The target is a muconolactone isomerase domain-containing protein from Corynebacterium alimapuense, and the sequence shown may be a single domain of it.

Target sequence: MPGQLFEGQLMSTWLIRLSAQLPAEMDPEARADLIERTRLAVEGWPEVQLWRLVGGWSVVAVVNSEHPHELIVELPLYPWLTVNIEPLAAF

The starting design, a 71-residue minibinder: SEEAFFERAGYTEEQREFFRATQRLIEEKGPGRISISQMRAIQAGVDEHFANDRAARVAFLERIAELARAQ

The site has two neighboring parts. One is a target loop and helix bearing P23, E25, M26, D27, E29, A30, D33, L34 and R37. The other is a helical stretch bearing H69, E70, L71, V73 and E74, followed by the loop residues Y78, P79 and W80 and the strand residue L81. Both mix acidic and hydrophobic side chains. The starting design meets the first part with its helix 3 and the second mainly with helix 4.

None of these binders has been made or tested, and all structures and binding effects are computed. Every change is in the binder, and each mutant is built on and compared with the baseline, the best design up to that point.

R33Y+R54L is a far poorer predicted binder than the starting design, and no reliable complex is modelled. Binder R33, in the loop before helix 3, only grazes target E25, whereas R54 in helix 4 lies against target E70 and forms a salt bridge with it. Removing two positive charges opposite an acidic surface is a plausible cause, though their shares cannot be separated.

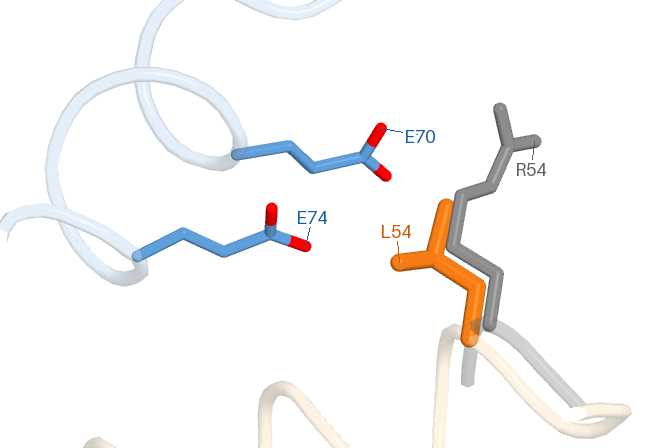
R54L near target E70 and E74, with the old side chain in gray, the new one in orange and target residues in blue. Throughout, dashed lines are the polar contacts of just the one model drawn; the text counts only contacts that most of the models share.

I36Y+R57Y also gives a much poorer predicted binder, with no dependable placement on the target. In the baseline, I36 of helix 3 rests on target A30 and D33, and R57 of helix 4 makes a salt bridge to target E74. Tyrosine adds bulk at the first position and cannot supply the charge at the second.

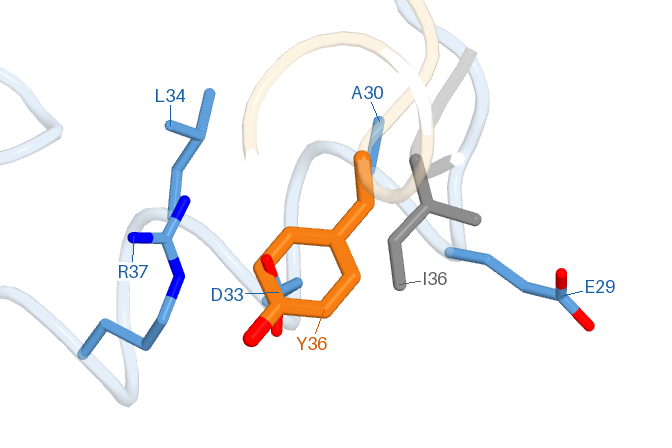
I36Y, with the mutant laid onto the earlier design's pose, beside target E29, A30, D33, L34 and R37.

The mutant R40L+E62D is a far poorer predicted binder whose position on the target is uncertain. R40 of helix 3 ordinarily pairs with target D33, despite lying near the like charge of target R37, and E62 of helix 4 hydrogen-bonds to target H69. Leucine cannot form the salt bridge and aspartate has a shorter reach, so either change could contribute.

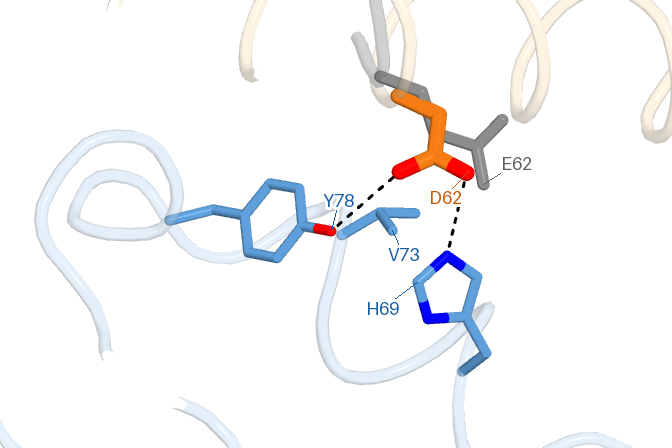
E62D with target H69, V73 and Y78.

I36Y alone yields a poorer predicted binder. The tyrosine keeps the contacts with target A30 and D33 and adds E29. In helix 4, binder R54 and R57 lose packing on target E70 and E74, respectively, while R54 gains a salt bridge to E74 and binder E62 meets target V73. The ring may be too bulky for this flat helical patch. The milder loss suggests that R57Y added to the cost of the earlier pair.

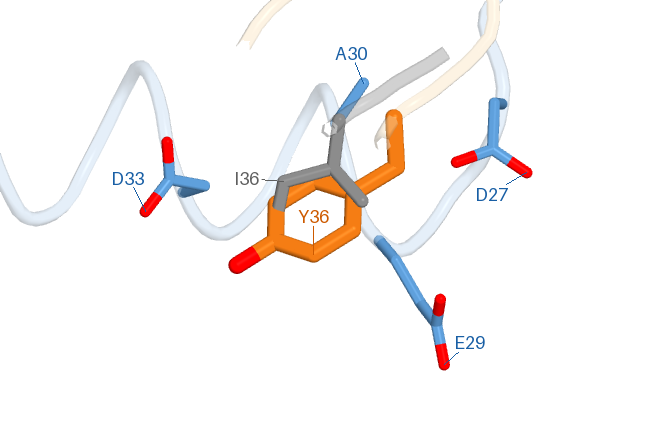
I36Y with target D27, E29, A30 and D33.

With E62K+R69K, the design becomes a much poorer predicted binder. K62 touches target V73 but lacks the hydrogen bond to H69. Binder R69, near the end of helix 4, hydrogen-bonds to the backbone of target Y78, P79 and L81, whereas lysine keeps only the L81 bond and the packing on P79. Arginine's broad guanidinium group can serve several backbone carbonyls at once, which may account for part of the difference.

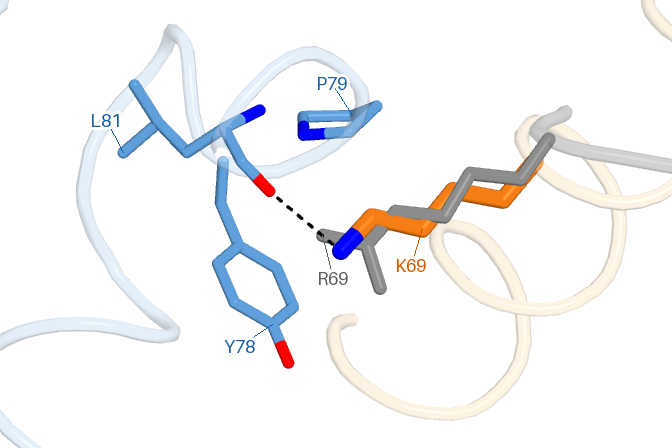
R69K with target Y78, P79 and L81.

V58I is a better predicted binder and becomes the baseline. In helix 4, valine packs against target E70 and V73, and isoleucine extends that contact to E74. Its extra carbon probably fills space between the valine and the aliphatic stems of the two glutamates. Binder R54, R57 and E62 shift just as they do with I36Y alone, so those shifts seem not to decide either outcome.

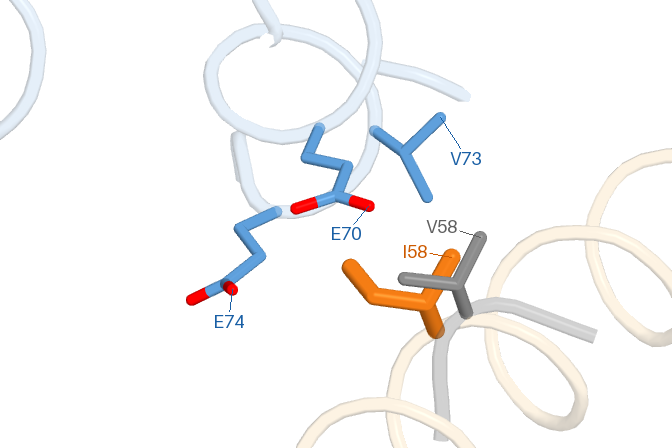
V58I with target E70, V73 and E74.

M39A+E62Q makes a far poorer predicted binder, for which no convincing complex emerges. M39 of helix 3 covers target A30 and L34, a hydrophobic patch that alanine is probably too short to reach. Binder E62 lies on target V73 in this baseline, and glutamine preserves its length but removes its charge. The effect cannot be assigned to one change.

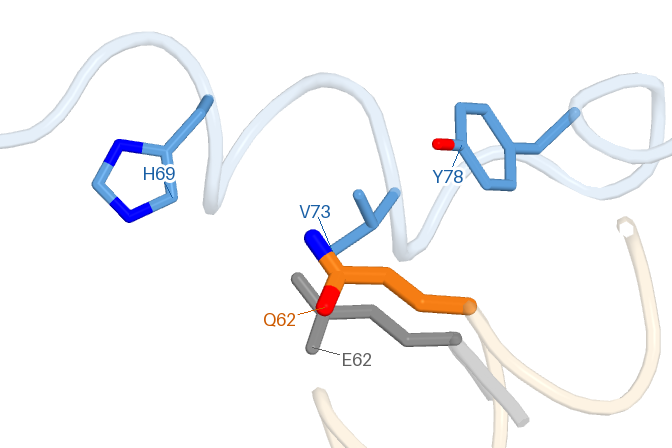
E62Q with target H69, V73 and Y78.

The single change R69E produces a far poorer predicted binder. The baseline arginine lies against target Y78 and P79 and hydrogen-bonds to their backbone, while glutamate holds no lasting contact with the target. A carboxylate cannot donate hydrogen bonds to carbonyl oxygens, which likely explains the loss and marks binder position 69 as an anchor.

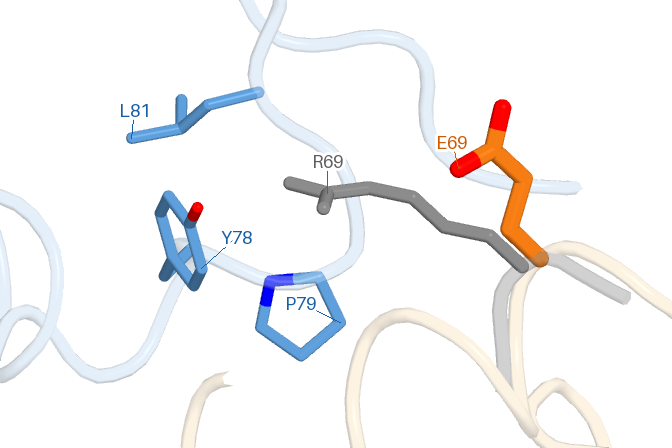
R69E with target Y78, P79 and L81.

E13P is neither a better nor a poorer predicted binder to any clear degree, and it is not kept. Position 13 is in helix 2, and neither residue there makes steady contact with the target. Proline often disturbs helices but appears to be tolerated here.

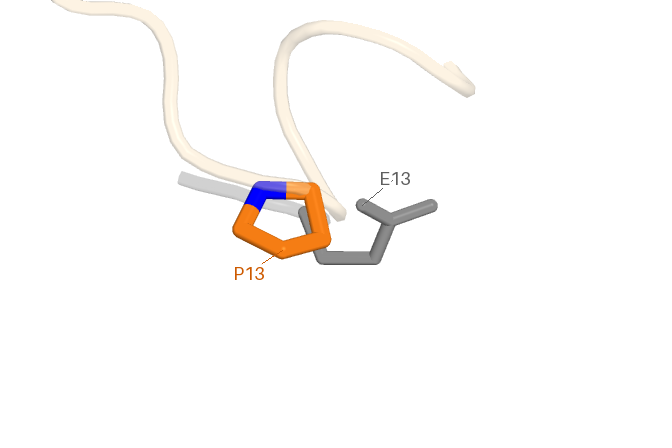
E13P, with no target residue close enough to be drawn.

R33E+R69L is a much poorer predicted binder and cannot be placed reliably. Glutamate at binder position 33 brings a negative charge to where arginine brushed target E25. Leucine at 69 has no side-chain donor for the backbone of target Y78 and P79. The result fits the importance of binder R69, although repulsion in the loop may also count.

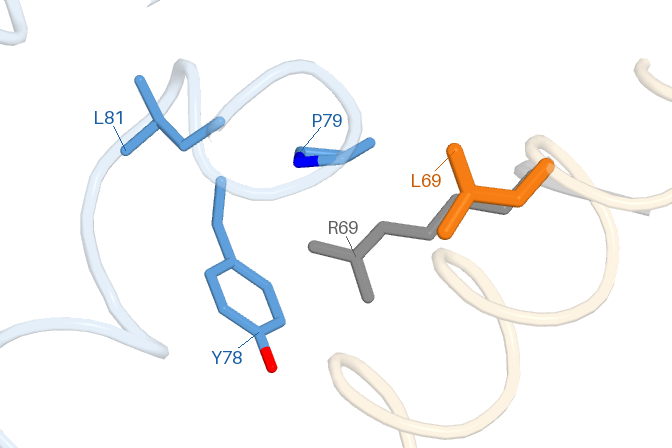
R69L with target Y78, P79 and L81.

I58E gives a far poorer predicted binder. Where isoleucine spans target E70, V73 and E74, glutamate touches only E70 and sets a like charge beside it. Binder R54 also loses its salt bridge to target E74, and a new hydrogen bond from binder E62 to target Y78 does not make up the deficit. Together with V58I, this suggests that the position needs a hydrophobic side chain, despite its charged surroundings.

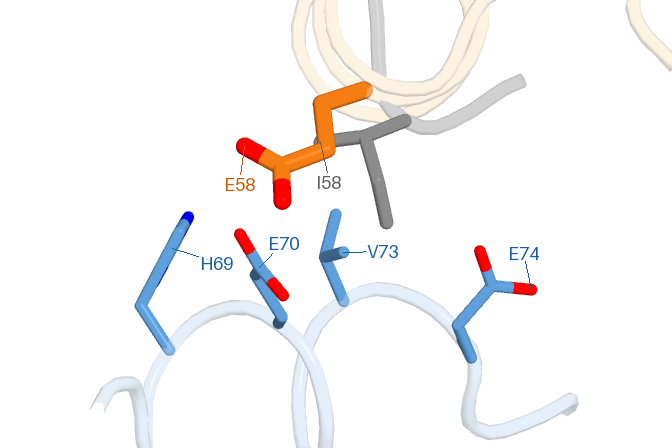
I58E with target H69, E70, V73 and E74.

A far poorer predicted binder also results from A65M, which has no well-defined bound arrangement. A65 in helix 4 sits directly against target Y78 and P79. Methionine is hydrophobic too, but much longer, so the likely problem is a lack of room where the helix approaches the target loop.

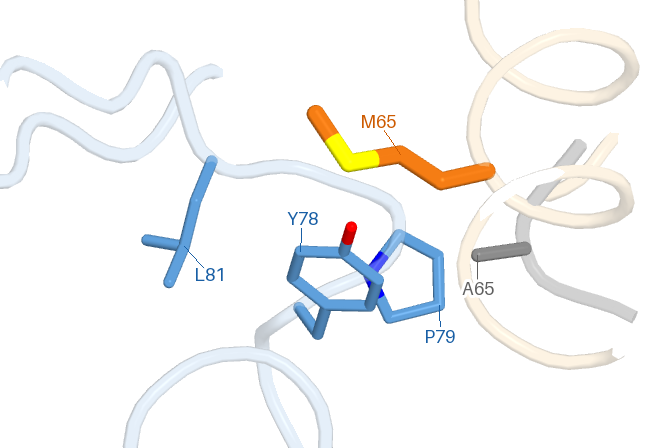
A65M with target Y78, P79 and L81.

I34T+E62N is a much poorer predicted binder. In the binder loop, isoleucine just brushes target A30, and threonine is similarly distant from A30 and D27. N62 keeps the contact with target V73 and adds a hydrogen bond to Y78. These contacts do not explain the drop, which might reflect the lost charge at 62 or a loop less well supported by a polar residue.

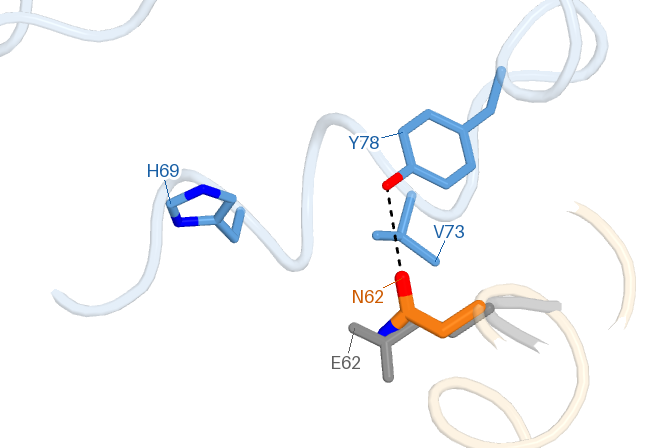
E62N with target H69, V73 and Y78.

The pair I36L+L67T is a better predicted binder, and both changes enter the baseline. L36 stays on target A30 and D33 but gives up the contact that isoleucine had come to make with E29. Position 67 in helix 4 has no persistent target contact before or after. Leucine may suit helix 3 better than a beta-branched residue, but the contacts show no obvious gain and neither change is tried alone.

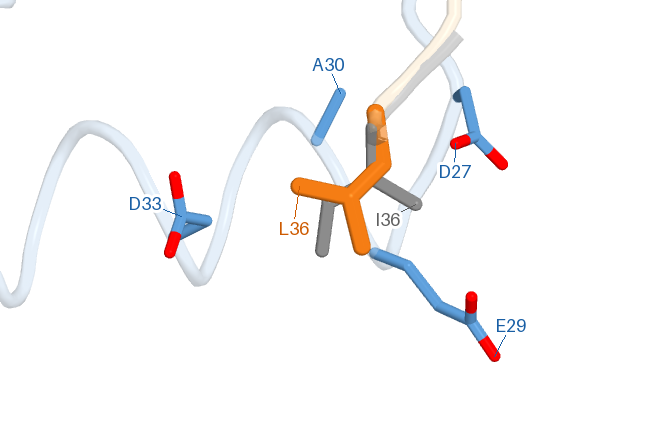
I36L with target D27, E29, A30 and D33.

Q43P+E62D yields a far poorer predicted binder. Position 43 in helix 3 only skims target R37 with either residue. Binder E62 now both hydrogen-bonds to target H69 and rests on V73, whereas aspartate bonds to H69 and Y78 but leaves V73. Binder L36 also loses target A30. Proline may distort helix 3, and the shorter acid may pack less well.

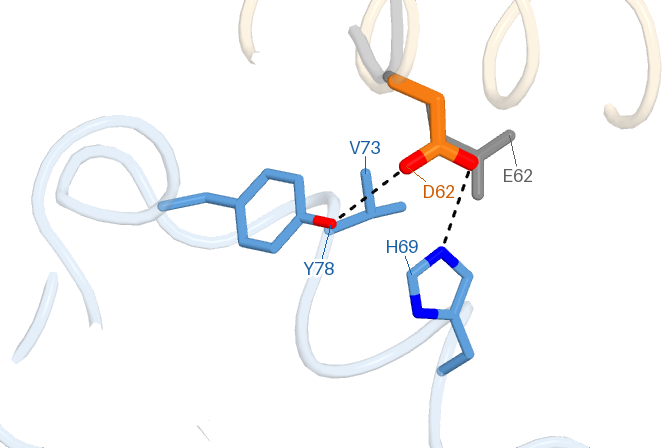
E62D with target H69, V73 and Y78.

P31L+G32N is about as good a predicted binder as the baseline and is not carried forward. In the binder loop, L31 adds target P79 to the proline's contact with W80. N32 packs on target P23 and E25 and hydrogen-bonds to W80, where glycine made only glancing contacts. Binder Q43 gains a hydrogen bond to target R37, but binder R33 loses packing on target E25 and binder R69 loses a backbone bond to target L81. The gains and losses may cancel.

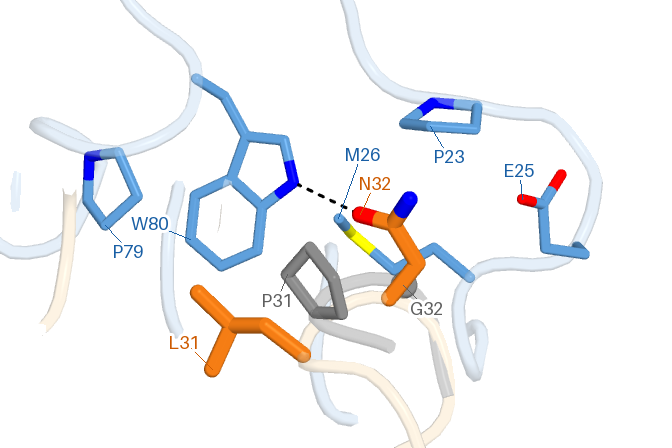
P31L and G32N with target P23, E25, M26, P79 and W80.

P31A+I34L makes a better predicted binder and is adopted as the baseline. A31 rests on target W80 as proline did, and binder L34 stays at the fringe, lightly touching target D27 as well as A30. The contacts change too little to explain the gain. The loop may settle more comfortably, but neither change can be credited individually.

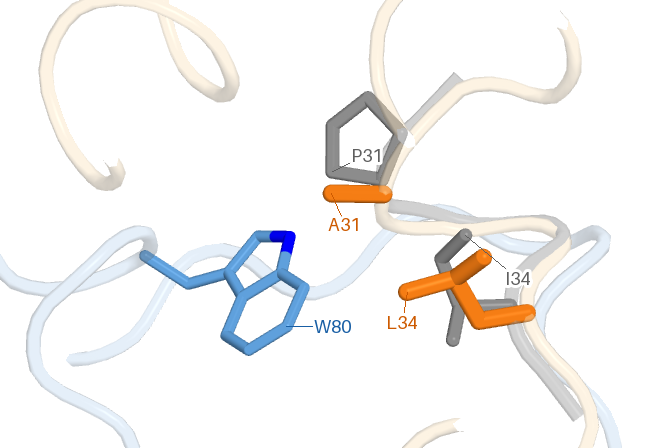
P31A and I34L with target W80.

R57H+E62I is a far poorer predicted binder. The shorter, mostly neutral histidine hardly reaches target E74, so the salt bridge disappears. I62 keeps the packing on target V73 but cannot hydrogen-bond to H69, and binder A31 also leaves target W80. Losing two polar links from helix 4 together is a likely cause.

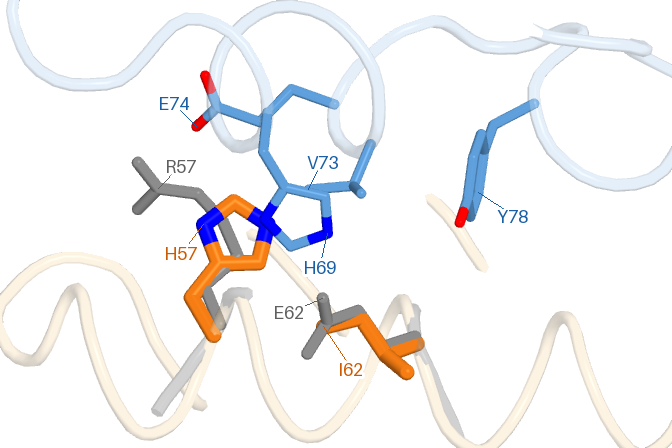
R57H and E62I with target H69, V73, E74 and Y78.

L34Y in the binder loop gives a much poorer predicted binder. Like leucine, tyrosine only grazes target D27 and A30. It also edges toward target W80, while binder A31 loses its packing on that residue. The large ring may displace the loop without providing a firm contact of its own.

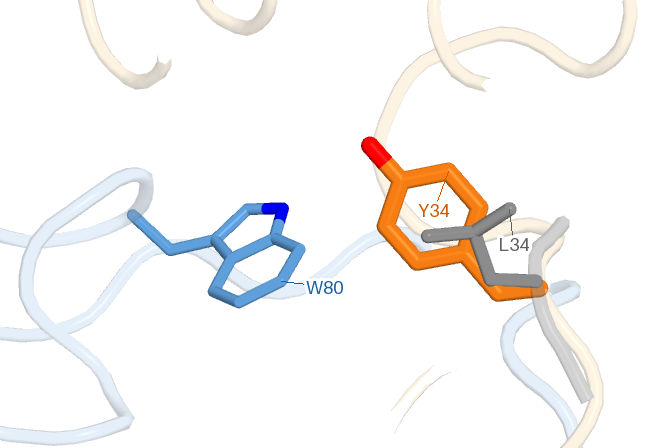
L34Y with target W80.

The best design overall carries P31A+I34L+I36L+V58I+L67T. It is a far better predicted binder than the starting design, and its interface is modelled with confidence.

Final sequence: SEEAFFERAGYTEEQREFFRATQRLIEEKGAGRLSLSQMRAIQAGVDEHFANDRAARIAFLERIAETARAQ

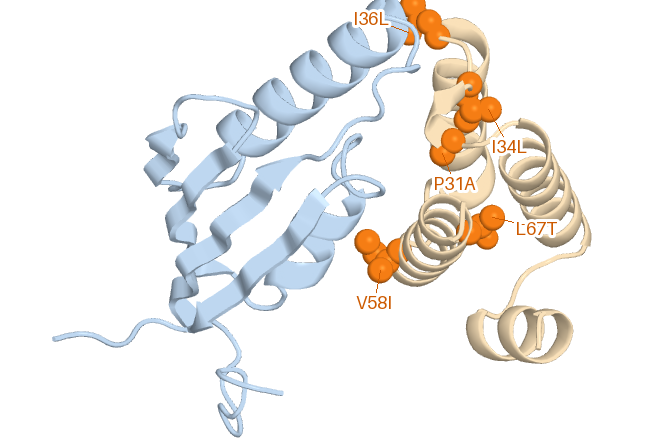
The whole final complex, with the target in pale blue, the binder in pale orange and side chains that differ from the start as orange spheres.

The predictions favor a binder that lays compact hydrophobic side chains on this target and surrounds them with long polar ones. In helix 4, binder I58 and L61 cover target V73 and the neighboring glutamate stems, a small A65 fits against target Y78 and P79, and R69 donates hydrogen bonds to their backbone. In helix 3, binder L36 and M39 cover target A30, D33 and L34. The loop does best with A31 on target W80 and leucine at binder position 34.

Binder arginines answer the target's acids: R33 pairs with E25, R40 with D33, R54 with E70 and E74, and R57 with E74. Binder E62 links target H69 and V73. Every mutant that replaces one of these five is a far poorer predicted binder, but always with a second change, so their individual worth is less certain.

Single changes give the clearest guidance on what to avoid. The predictions disfavor an acid at binder position 58 or 69, tyrosine at 34 or 36, and a long side chain such as methionine at 65.